# Antibody Fv designs against a DUF86 domain protein

The target was a DUF86 domain-containing protein from Candidatus Moranbacteria, and the site spanned several helices and a loop.

Target sequence: MRKMEKNDDLYIGHILEAIGKIEGYLGQTSRDDFFRNNLLIDGVARELGIIGEATNCLSQSFKEEHTKIPYRPMIAMRNYLIHEYFGVDDEVVWKTCKEDLPKLKVTLSIFRSEG

Starting Fv: VH: QVQLQESGPGLVKPSETLSLTCTVSGGSIDNYFISWGWIRQPPGKGLEWIGSIYVFGSPFYNPSLKSRVTISVDTSKNQFSLKMNSMTAADTAVYYCARRPVRTRPGEPSYRGHYFAYWGQGTLVTVSS VL: QSALTQPPSVSGAPGQRVAISCTGSSANAGSYLGVHWYQQLPRTAPKLLIYGDDERASGVPDRFSGSQSGTSASLVITGLQPEDEADYFCQSFDSSISLRVFGTGTKVTVL

In silico complex, binder last:
């Protein structure tokens, strides 16, 4: 069994921190209010980009060991966000935050257990 | 010039599954920034959005139809498809495939792009017992 | 039944002005999310005319214009021509449920 490389813990921490920031930004915001707030959408999109970049930086051995983590979707989201000169689709950003990030958070929190 | 063409059966029996395909020509479906949709129109009636999908597989469905609709993309064939289960006579309609445009102005909010600039010719699907 | 209500029909003589209303709620037509308009000639697919309340699609003549106020939108055709005889649909986006909502449709008859 391959060990988690030193830098993998760092990138997992960055992912979890970015998810926490997104949770804080959204707070009690309704879907409708989110769609009206371009500054909020841009802030969330930036944090999603960080998540995708940190996911891409995870070691190959970590990725081979933990195949249930959705690497391709998270990296594709980052590529979508940074190449979108004309902005991003707000409903895609919202769906990612409400459906995908909670699952990712639970999965990655296993690697940040106390001790 | 992007063109869309629907294909599939014109007749479906009640309770069976409708399968339609939209073939895209004059451009690639493999574009992360474009959303592809299905809309239907019962004869003599208005338009109803069925659902939309991105090439990376993020589908959005009309809540009233969500339980029986699946939209999918096949980039190798430059096509996207509609599957609708449990067809009834009320589902008789012309079915259109359509494309949401790429936003044309920097900084324009994405909500103003939830319209359909390109449409197929439509295909009549009759549900008959 | 659509949440966007349009008059079933309007008519005018060639050269006249007709207006088509599209009435909804603050969640759709009255939202900042934009109202779009389509022309559907007999036995053809809808064609985009106006997007984002008031922007004309490419190739659409200046005699078509759109506006939005309160919970309603309006499509105006000036200088009405025989080829304008068609069905017209408004469309909005209900952000609360990500629903693309089409209006009930209006038949324009050129007398």
């Amino acid at each position: 069994m391959r060990k988690m490389e030193k830098n993998d813990d760092l990138y997992i921490g960055h992912i979890l921190e970015a998810i926490g920031k997104i949770e804080g930004y959204l707070g009690q915001t309704s879907r409708d209010d989110f769609f009206r707030n371009n500054l909020l959408i841009d802030g969330v999109a930036r944090e999603l980009g960080i998540i995708g970049e940190a996911t891409n930086c995870l070691s190959q051995s970590f990725k081979e060991e933990h195949t249930k983590i959705p690497y391709r979707p998270m990296i594709a989201m980052r590529n979508y966000l940074i190449h979108e000169y004309f902005g991003v689709d707000d409903e895609v950003v919202w769906k990612t935050c409400k459906e995908d990030l909670p699952k990712l958070k639970v999965t990655l929190s296993i690697f940040r257990s106390e001790g | 010039q992007v063109q869309l063409q629907e294909s599939g059966p014109g007749l479906v029996k009640p309770s069976e599954t409708l399968s339609l395909t939209c073939t895209v020509s004059g451009g690639s479906i493999d574009n992360y920034f474009i959303s592809w949709g299905w809309i239907r129109q019962p004869p003599g009636k208005g338009l109803e959005w069925i659902g939309s999908i991105y090439v990376f597989g993020s589908p959005f469905y009309n809540p009233s139809l969500k339980s029986r609709v699946t939209i999918s993309v096949d980039t190798s064939k430059n096509q996207f498809s509609l599957k609708m289960n449990s067809m009834t006579a009320a589902d008789t309609a012309v079915y259109y495939c359509a494309r949401r445009p790429v936003r044309t102005r920097p900084g324009e909010p994405s909500y103003r792009g939830h319209y359909f600039a390109y449409w197929g010719q439509g295909t009549l699907v009759t549900v008959s017992s | 039944q659509s949440a966007l209500t349009q008059p079933p029909s309007v008519s005018g003589a060639p050269g006249q002005r007709v207006a088509i209303s599209c009435t909804g709620s603050s969640a759709n037509a009255g939202s900042y999310l934009g109202v779009h308009w389509y022309q559907q000639l007999p036995r053809t697919a809808p064609k985009l005319l106006i997007y984002g309340d008031d922007e004309r699609a490419s190739g659409v003549p200046d005699r078509f214009s759109g506006s939005q106020s309160g919970t309603s939108a309006s499509l105006v055709i000036t200088g009405l021509q025989p080829e304008d005889e068609a069905d017209y649909f408004c469309q909005s986006f209900d952000s609360s449920i990500s629903l693309r909502v089409f209006g009930t449709g209006t038949k324009v008859t050129v007398l």

The site included target R31 to D42 and A76 to K95, mixing acidic, basic and hydrophobic side chains. Antibody residues are marked HC (heavy chain) or LC (light chain) and numbered sequentially along each chain. All structures and binding effects here were computed, and none was measured.

## 1. HC Y54K and LC Y32F

HC Y54 hydrogen-bonded to target D89 and packed on V92, while LC Y32 lay against target R36. With both substitutions introduced, the predicted interaction weakened, and the starting Fv remained the working design. No reliable pose emerged, leaving the cause uncertain.

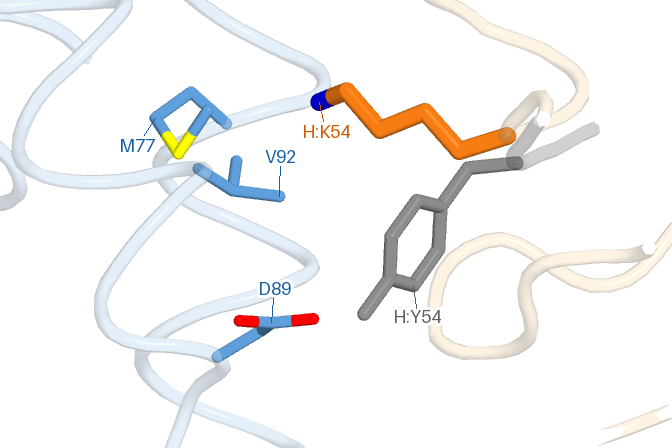
HC Y54K laid onto the earlier pose near target M77, D89 and V92, with the old side chain gray, the new one orange and target residues blue. Only one of the repeated predictions is pictured each time, with dashes for its possible hydrogen bonds; the text follows the consensus of the predictions, so the two can differ.

## 2. HC P59Q and HC R105E

HC P59 made a backbone hydrogen bond to target K95; HC R105 had no steady contact. The pair was predicted to enhance affinity and became the working design. HC Q59 only grazed K95 and HC E105 stayed free, so direct contacts did not explain the gain. Elsewhere, HC F33 reached target F86 and HC Y54 reached target E91, while HC R103 left target G87.

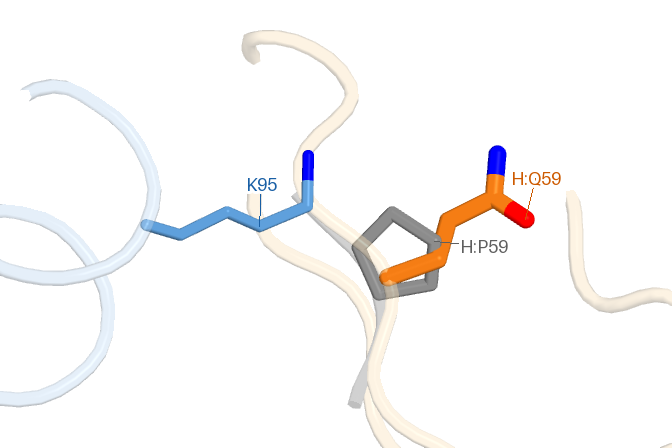
HC P59Q with target K95.

## 3. LC F93L and LC S98A

LC F93 brushed target E91, and LC S98 hydrogen-bonded to target R31 and E91. This variant was a weaker predicted binder than the working design and was dropped. The leucine made no steady contact, and LC S95 lost its packing on target F35. Alanine lacks a hydroxyl, so the two lost hydrogen bonds were a plausible cause.

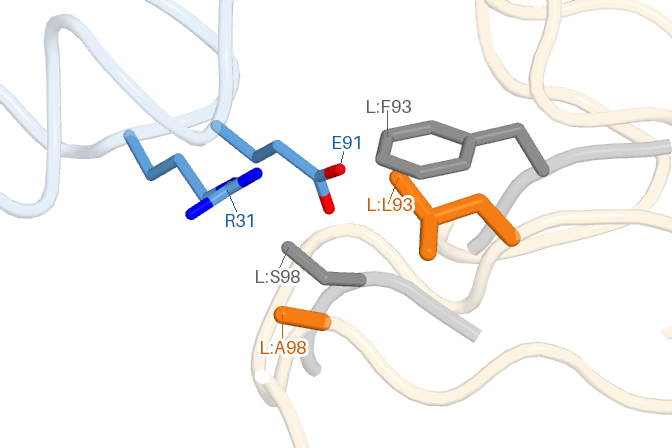
LC S98A and LC F93L with target R31 and E91.

## 4. HC V55S and LC D94L

Neither original residue touched the target consistently. After substitution, the modelled interaction persisted about unaltered, and the working design stood. Both positions stayed out of contact, although LC S31, Y32 and L33 gained contacts with target D32, R36 and F35, respectively.

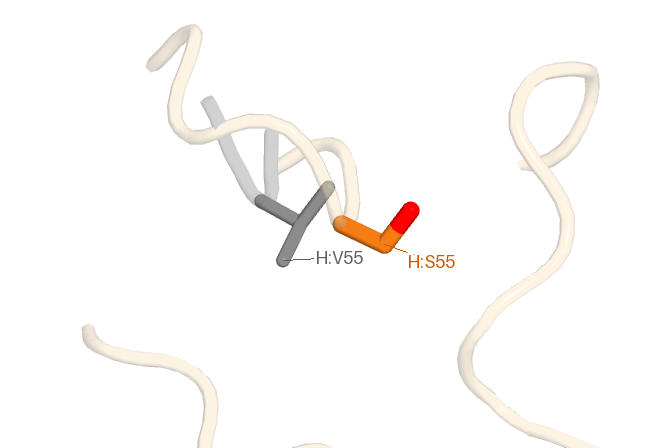
HC V55S, with no target residue close enough to draw.

## 5. LC Y32K and LC S98H

LC Y32 packed on target F35, and LC S98 bridged target R31 and E91. These substitutions were predicted to reduce affinity and were discarded. Histidine kept both hydrogen bonds, whereas lysine lost contact. Removing an aromatic neighbor of F35 may have mattered, though LC L33 and F93 now packed there.

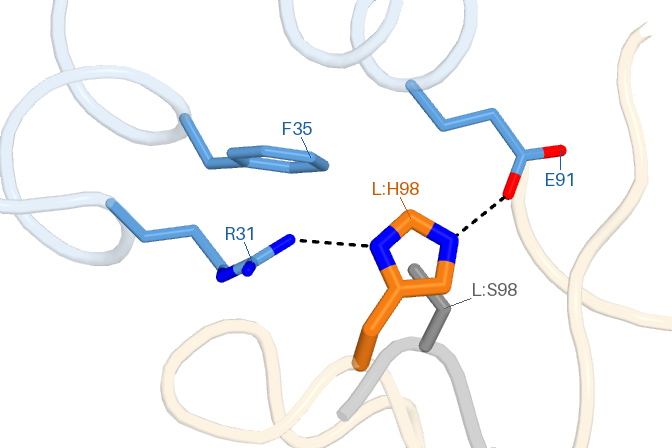
LC S98H with target R31, F35 and E91.

## 6. HC D30N, HC T104G and HC H114N

HC D30 had no steady contact, HC T104 rested on target F86, and HC H114 on target D89 and E91. The variant was a far weaker predicted binder and was set aside. It could not be placed with confidence, but shrinking two contacting CDR-H3 residues may have removed support along the target loop.

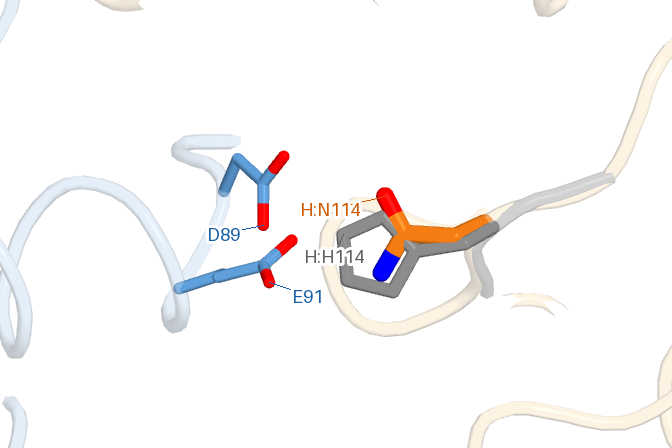
HC H114N with target D89 and E91.

## 7. LC D94L and LC S98N

LC D94 made no steady contact, while LC S98 bonded to target R31 and E91. Once both were replaced, the computed interaction strengthened, giving a new working design. Asparagine, whose amide both donates and accepts hydrogen bonds, kept both partners and also packed on R31. LC S31 gained target D32, and LC L33 gained target F35 and R36. Since LC D94L had looked neutral in design 4, the asparagine was the likelier contributor.

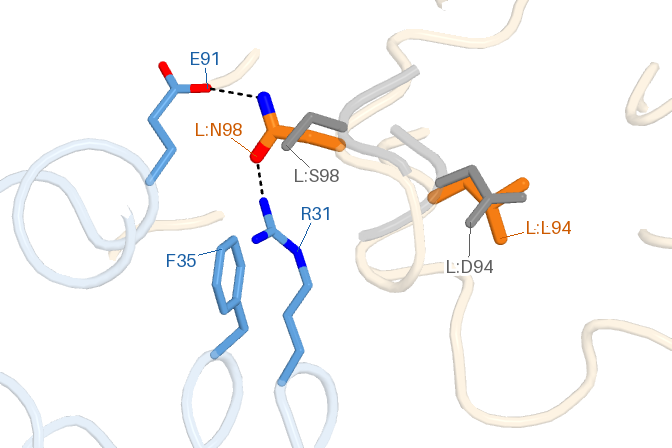
LC S98N and LC D94L with target R31, F35 and E91.

## 8. HC F60T and HC H114S

HC F60 covered target E91, V92 and K95; HC H114 hydrogen-bonded to target D90 and packed on E91. The pair was predicted to reduce affinity sharply and was not kept. No dependable pose was found. Both small replacements probably left the surface around E91 uncovered.

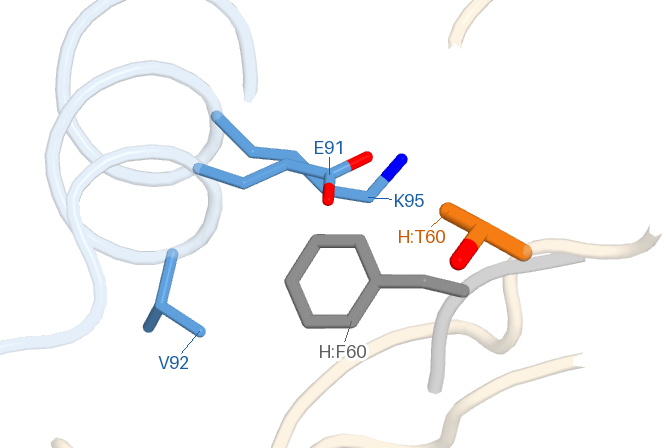
HC F60T with target E91, V92 and K95.

## 9. HC Y32R and HC F56I

HC Y32 packed on target N79 and Y80, and HC F56 on target Y80 and V92. This variant was expected to bind more weakly than the working design, which stayed. Arginine kept Y80 and bonded to the N79 backbone, but isoleucine no longer reached V92. The two rings may have covered this patch better.

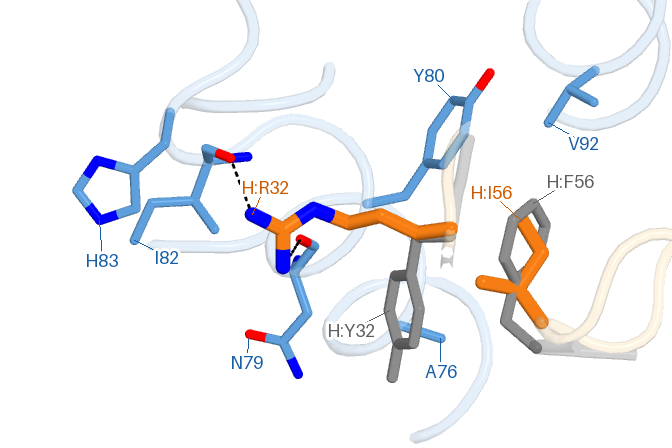
HC Y32R and HC F56I with target N79, Y80 and V92.

## 10. HC F33K, HC S110R and LC G30S

HC F33 packed on target Y80 and H83. HC S110 bonded to the backbone of target V88 and D90, and LC G30 used its own backbone to bond to target R36. With all three substitutions, the predicted interaction strengthened, and they entered the working design.

HC R110 formed a salt bridge with target D42, hydrogen-bonded to N38 and the V88 backbone, and packed on I41, V88 and D90. HC K33 moved to target E84, LC S30 kept the R36 bond, and HC Y111 gained R36 packing. Arginine's length and charge plausibly suited this acidic pocket, though its effect was not isolated.

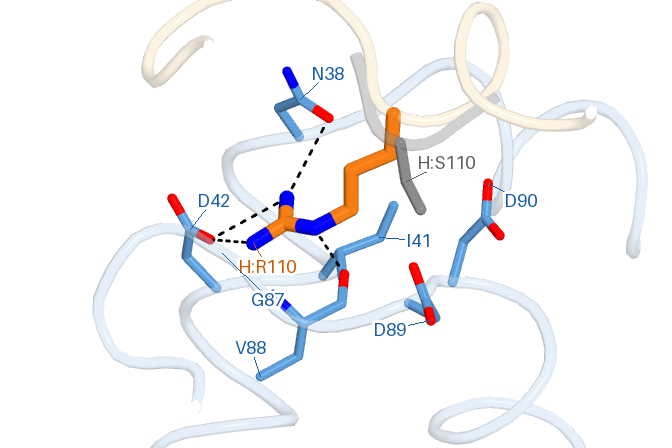
HC S110R with target N38, I41, D42, V88 and D90.

## 11. HC Y32D and HC Y54R

HC Y32 lay on target N79 and Y80. HC Y54 hydrogen-bonded to target D89 and E91 and packed on both and on V92. The substitutions were predicted to reduce affinity greatly and were rejected. Aspartate kept only glancing contacts. Arginine gained a D89 salt bridge and a Y80 hydrogen bond but lost E91 and V92, suggesting that charge pairing could not replace the tyrosines' packing.

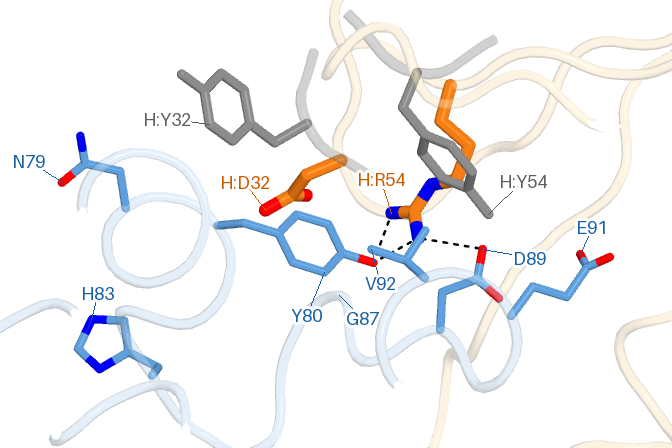
HC Y54R and HC Y32D with target N79, Y80, D89, E91 and V92.

## 12. HC Q59K and HC P109L

HC Q59 made a backbone hydrogen bond to target K95, and HC P109 skimmed target N38. The variant was about equal to the working design in predicted binding and was not adopted. Both contacts survived, probably because neither depended much on the side chain.

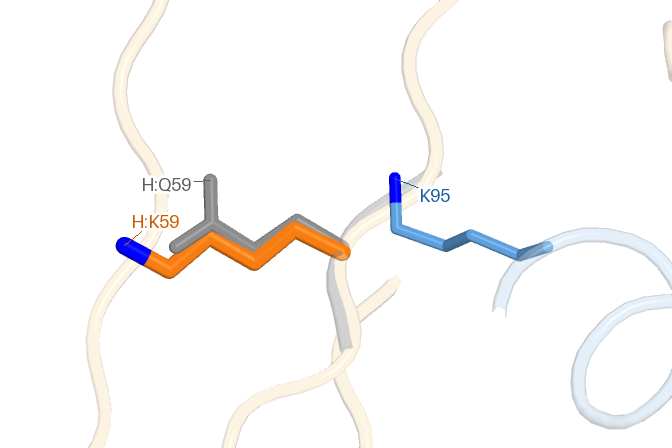
HC Q59K with target K95.

## 13. HC Y32R and LC S96D

HC Y32 packed on target N79 and Y80, while the LC S96 backbone bonded to target D32. After these substitutions, the modelled interaction weakened markedly, so the working design stood. Arginine traded N79 for H83. Aspartate kept the backbone bond but put a negative charge near D32, where repulsion may have added to the cost of losing the tyrosine.

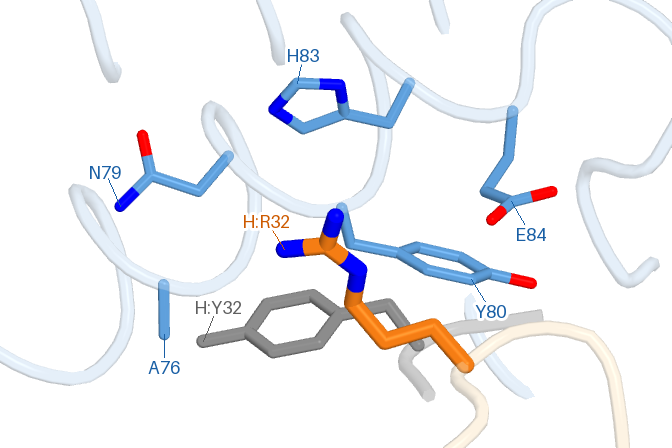
HC Y32R with target N79, Y80 and H83.

## 14. HC Y54F, HC F56W and HC R110H

HC Y54 bonded to target D89 and E91, HC F56 packed on target Y80 and V92, and HC R110 paired with target D42. Together the substitutions were predicted to reduce affinity, and they were dropped. Tryptophan kept both contacts. Phenylalanine lost the hydroxyl's hydrogen bonds, and histidine offered D42 a hydrogen bond instead of a salt bridge; either could explain the decline.

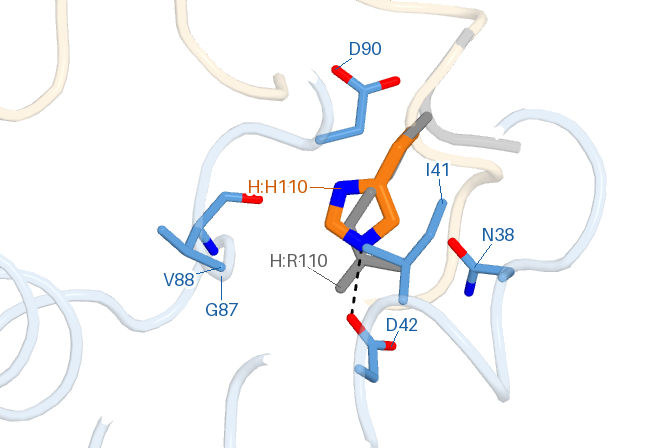
HC R110H with target N38, I41, D42, V88 and D90.

## 15. HC K33Y, HC Y54L and HC Y111F

HC K33 touched target E84, HC Y54 engaged target D89, E91 and V92, and HC Y111 packed on target R36. The variant was a much weaker predicted binder and was discarded. HC Y33 shifted to target Y80 and H83, leucine kept only V92, and phenylalanine lost R36. The missing contacts at HC 54 and 111 were the likelier causes.

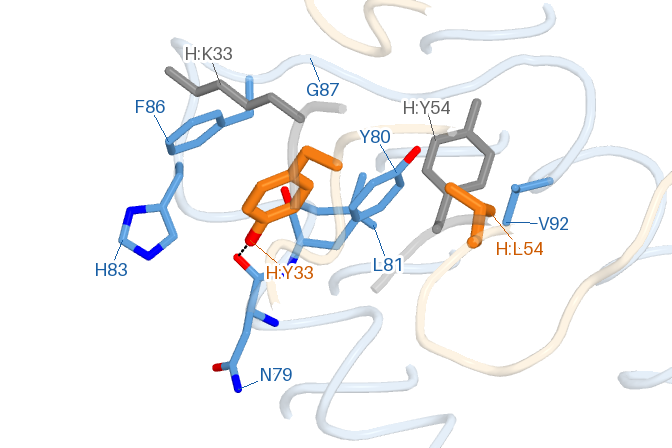
HC K33Y and HC Y54L with target Y80, H83 and V92.

## 16. HC K33F and LC F93L

HC K33 packed on target E84 and made a backbone hydrogen bond to it; LC F93 packed on target F35. With both replaced, the predicted interaction was essentially unaltered, and the working design was retained. Phenylalanine returned to target Y80 and H83, and leucine kept F35. This suggested that the lysine was not the main source of the gain in design 10.

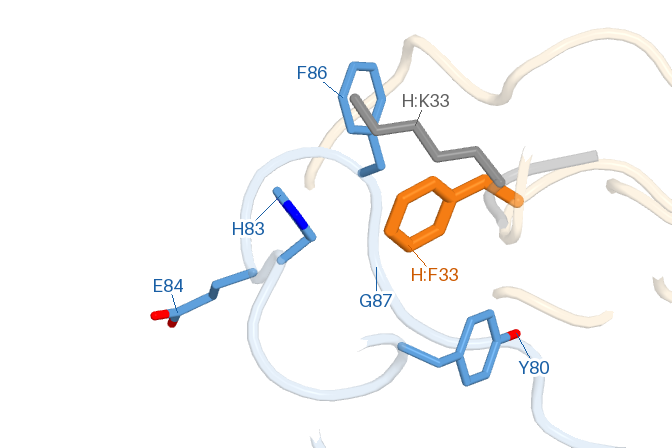
HC K33F with target Y80, H83 and E84.

## The resulting design

Design 10 was the best overall, carrying HC F33K, P59Q, R105E and S110R with LC G30S, D94L and S98N. It was predicted to bind far better than the starting Fv, with moderate confidence in its interface.

Final Fv: VH: QVQLQESGPGLVKPSETLSLTCTVSGGSIDNYKISWGWIRQPPGKGLEWIGSIYVFGSQFYNPSLKSRVTISVDTSKNQFSLKMNSMTAADTAVYYCARRPVRTEPGEPRYRGHYFAYWGQGTLVTVSS VL: QSALTQPPSVSGAPGQRVAISCTGSSANASSYLGVHWYQQLPRTAPKLLIYGDDERASGVPDRFSGSQSGTSASLVITGLQPEDEADYFCQSFLSSINLRVFGTGTKVTVL

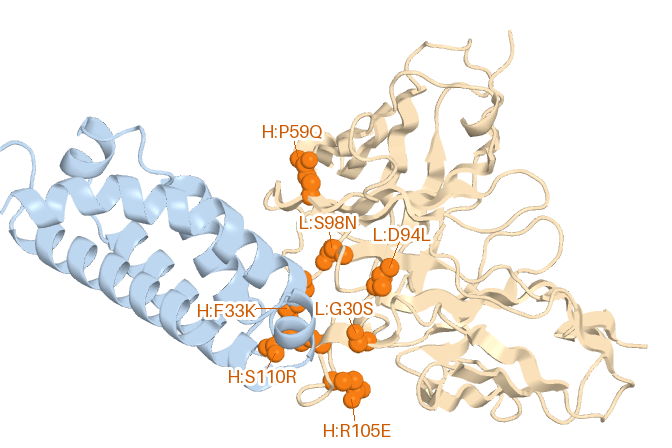
The final complex, with the target pale blue, the binder pale orange and side chains differing from the start as orange spheres.

## What the predictions favored

Because substitutions came in groups, these preferences are inferences. Around target D89 to V92, the predictions favored tyrosine at HC 54, with both ring and hydroxyl, and histidine at HC 114. HC R100 and LC R100 supplied salt bridges to target D89 and E91. Aromatics at HC 32, 56 and 60 covered target Y80 and V92.

A long, positive side chain at HC 110 suited the pocket at target D42, and asparagine at LC 98 suited the opposite charges of target R31 and E91. HC 33, HC 59 and LC 93 appeared more tolerant.

The predictions argued against charged replacements for HC Y32, replacing HC Y54, shrinking HC F60 or H114, removing the polar group at LC 98 and, more tentatively, placing an acid beside target D32.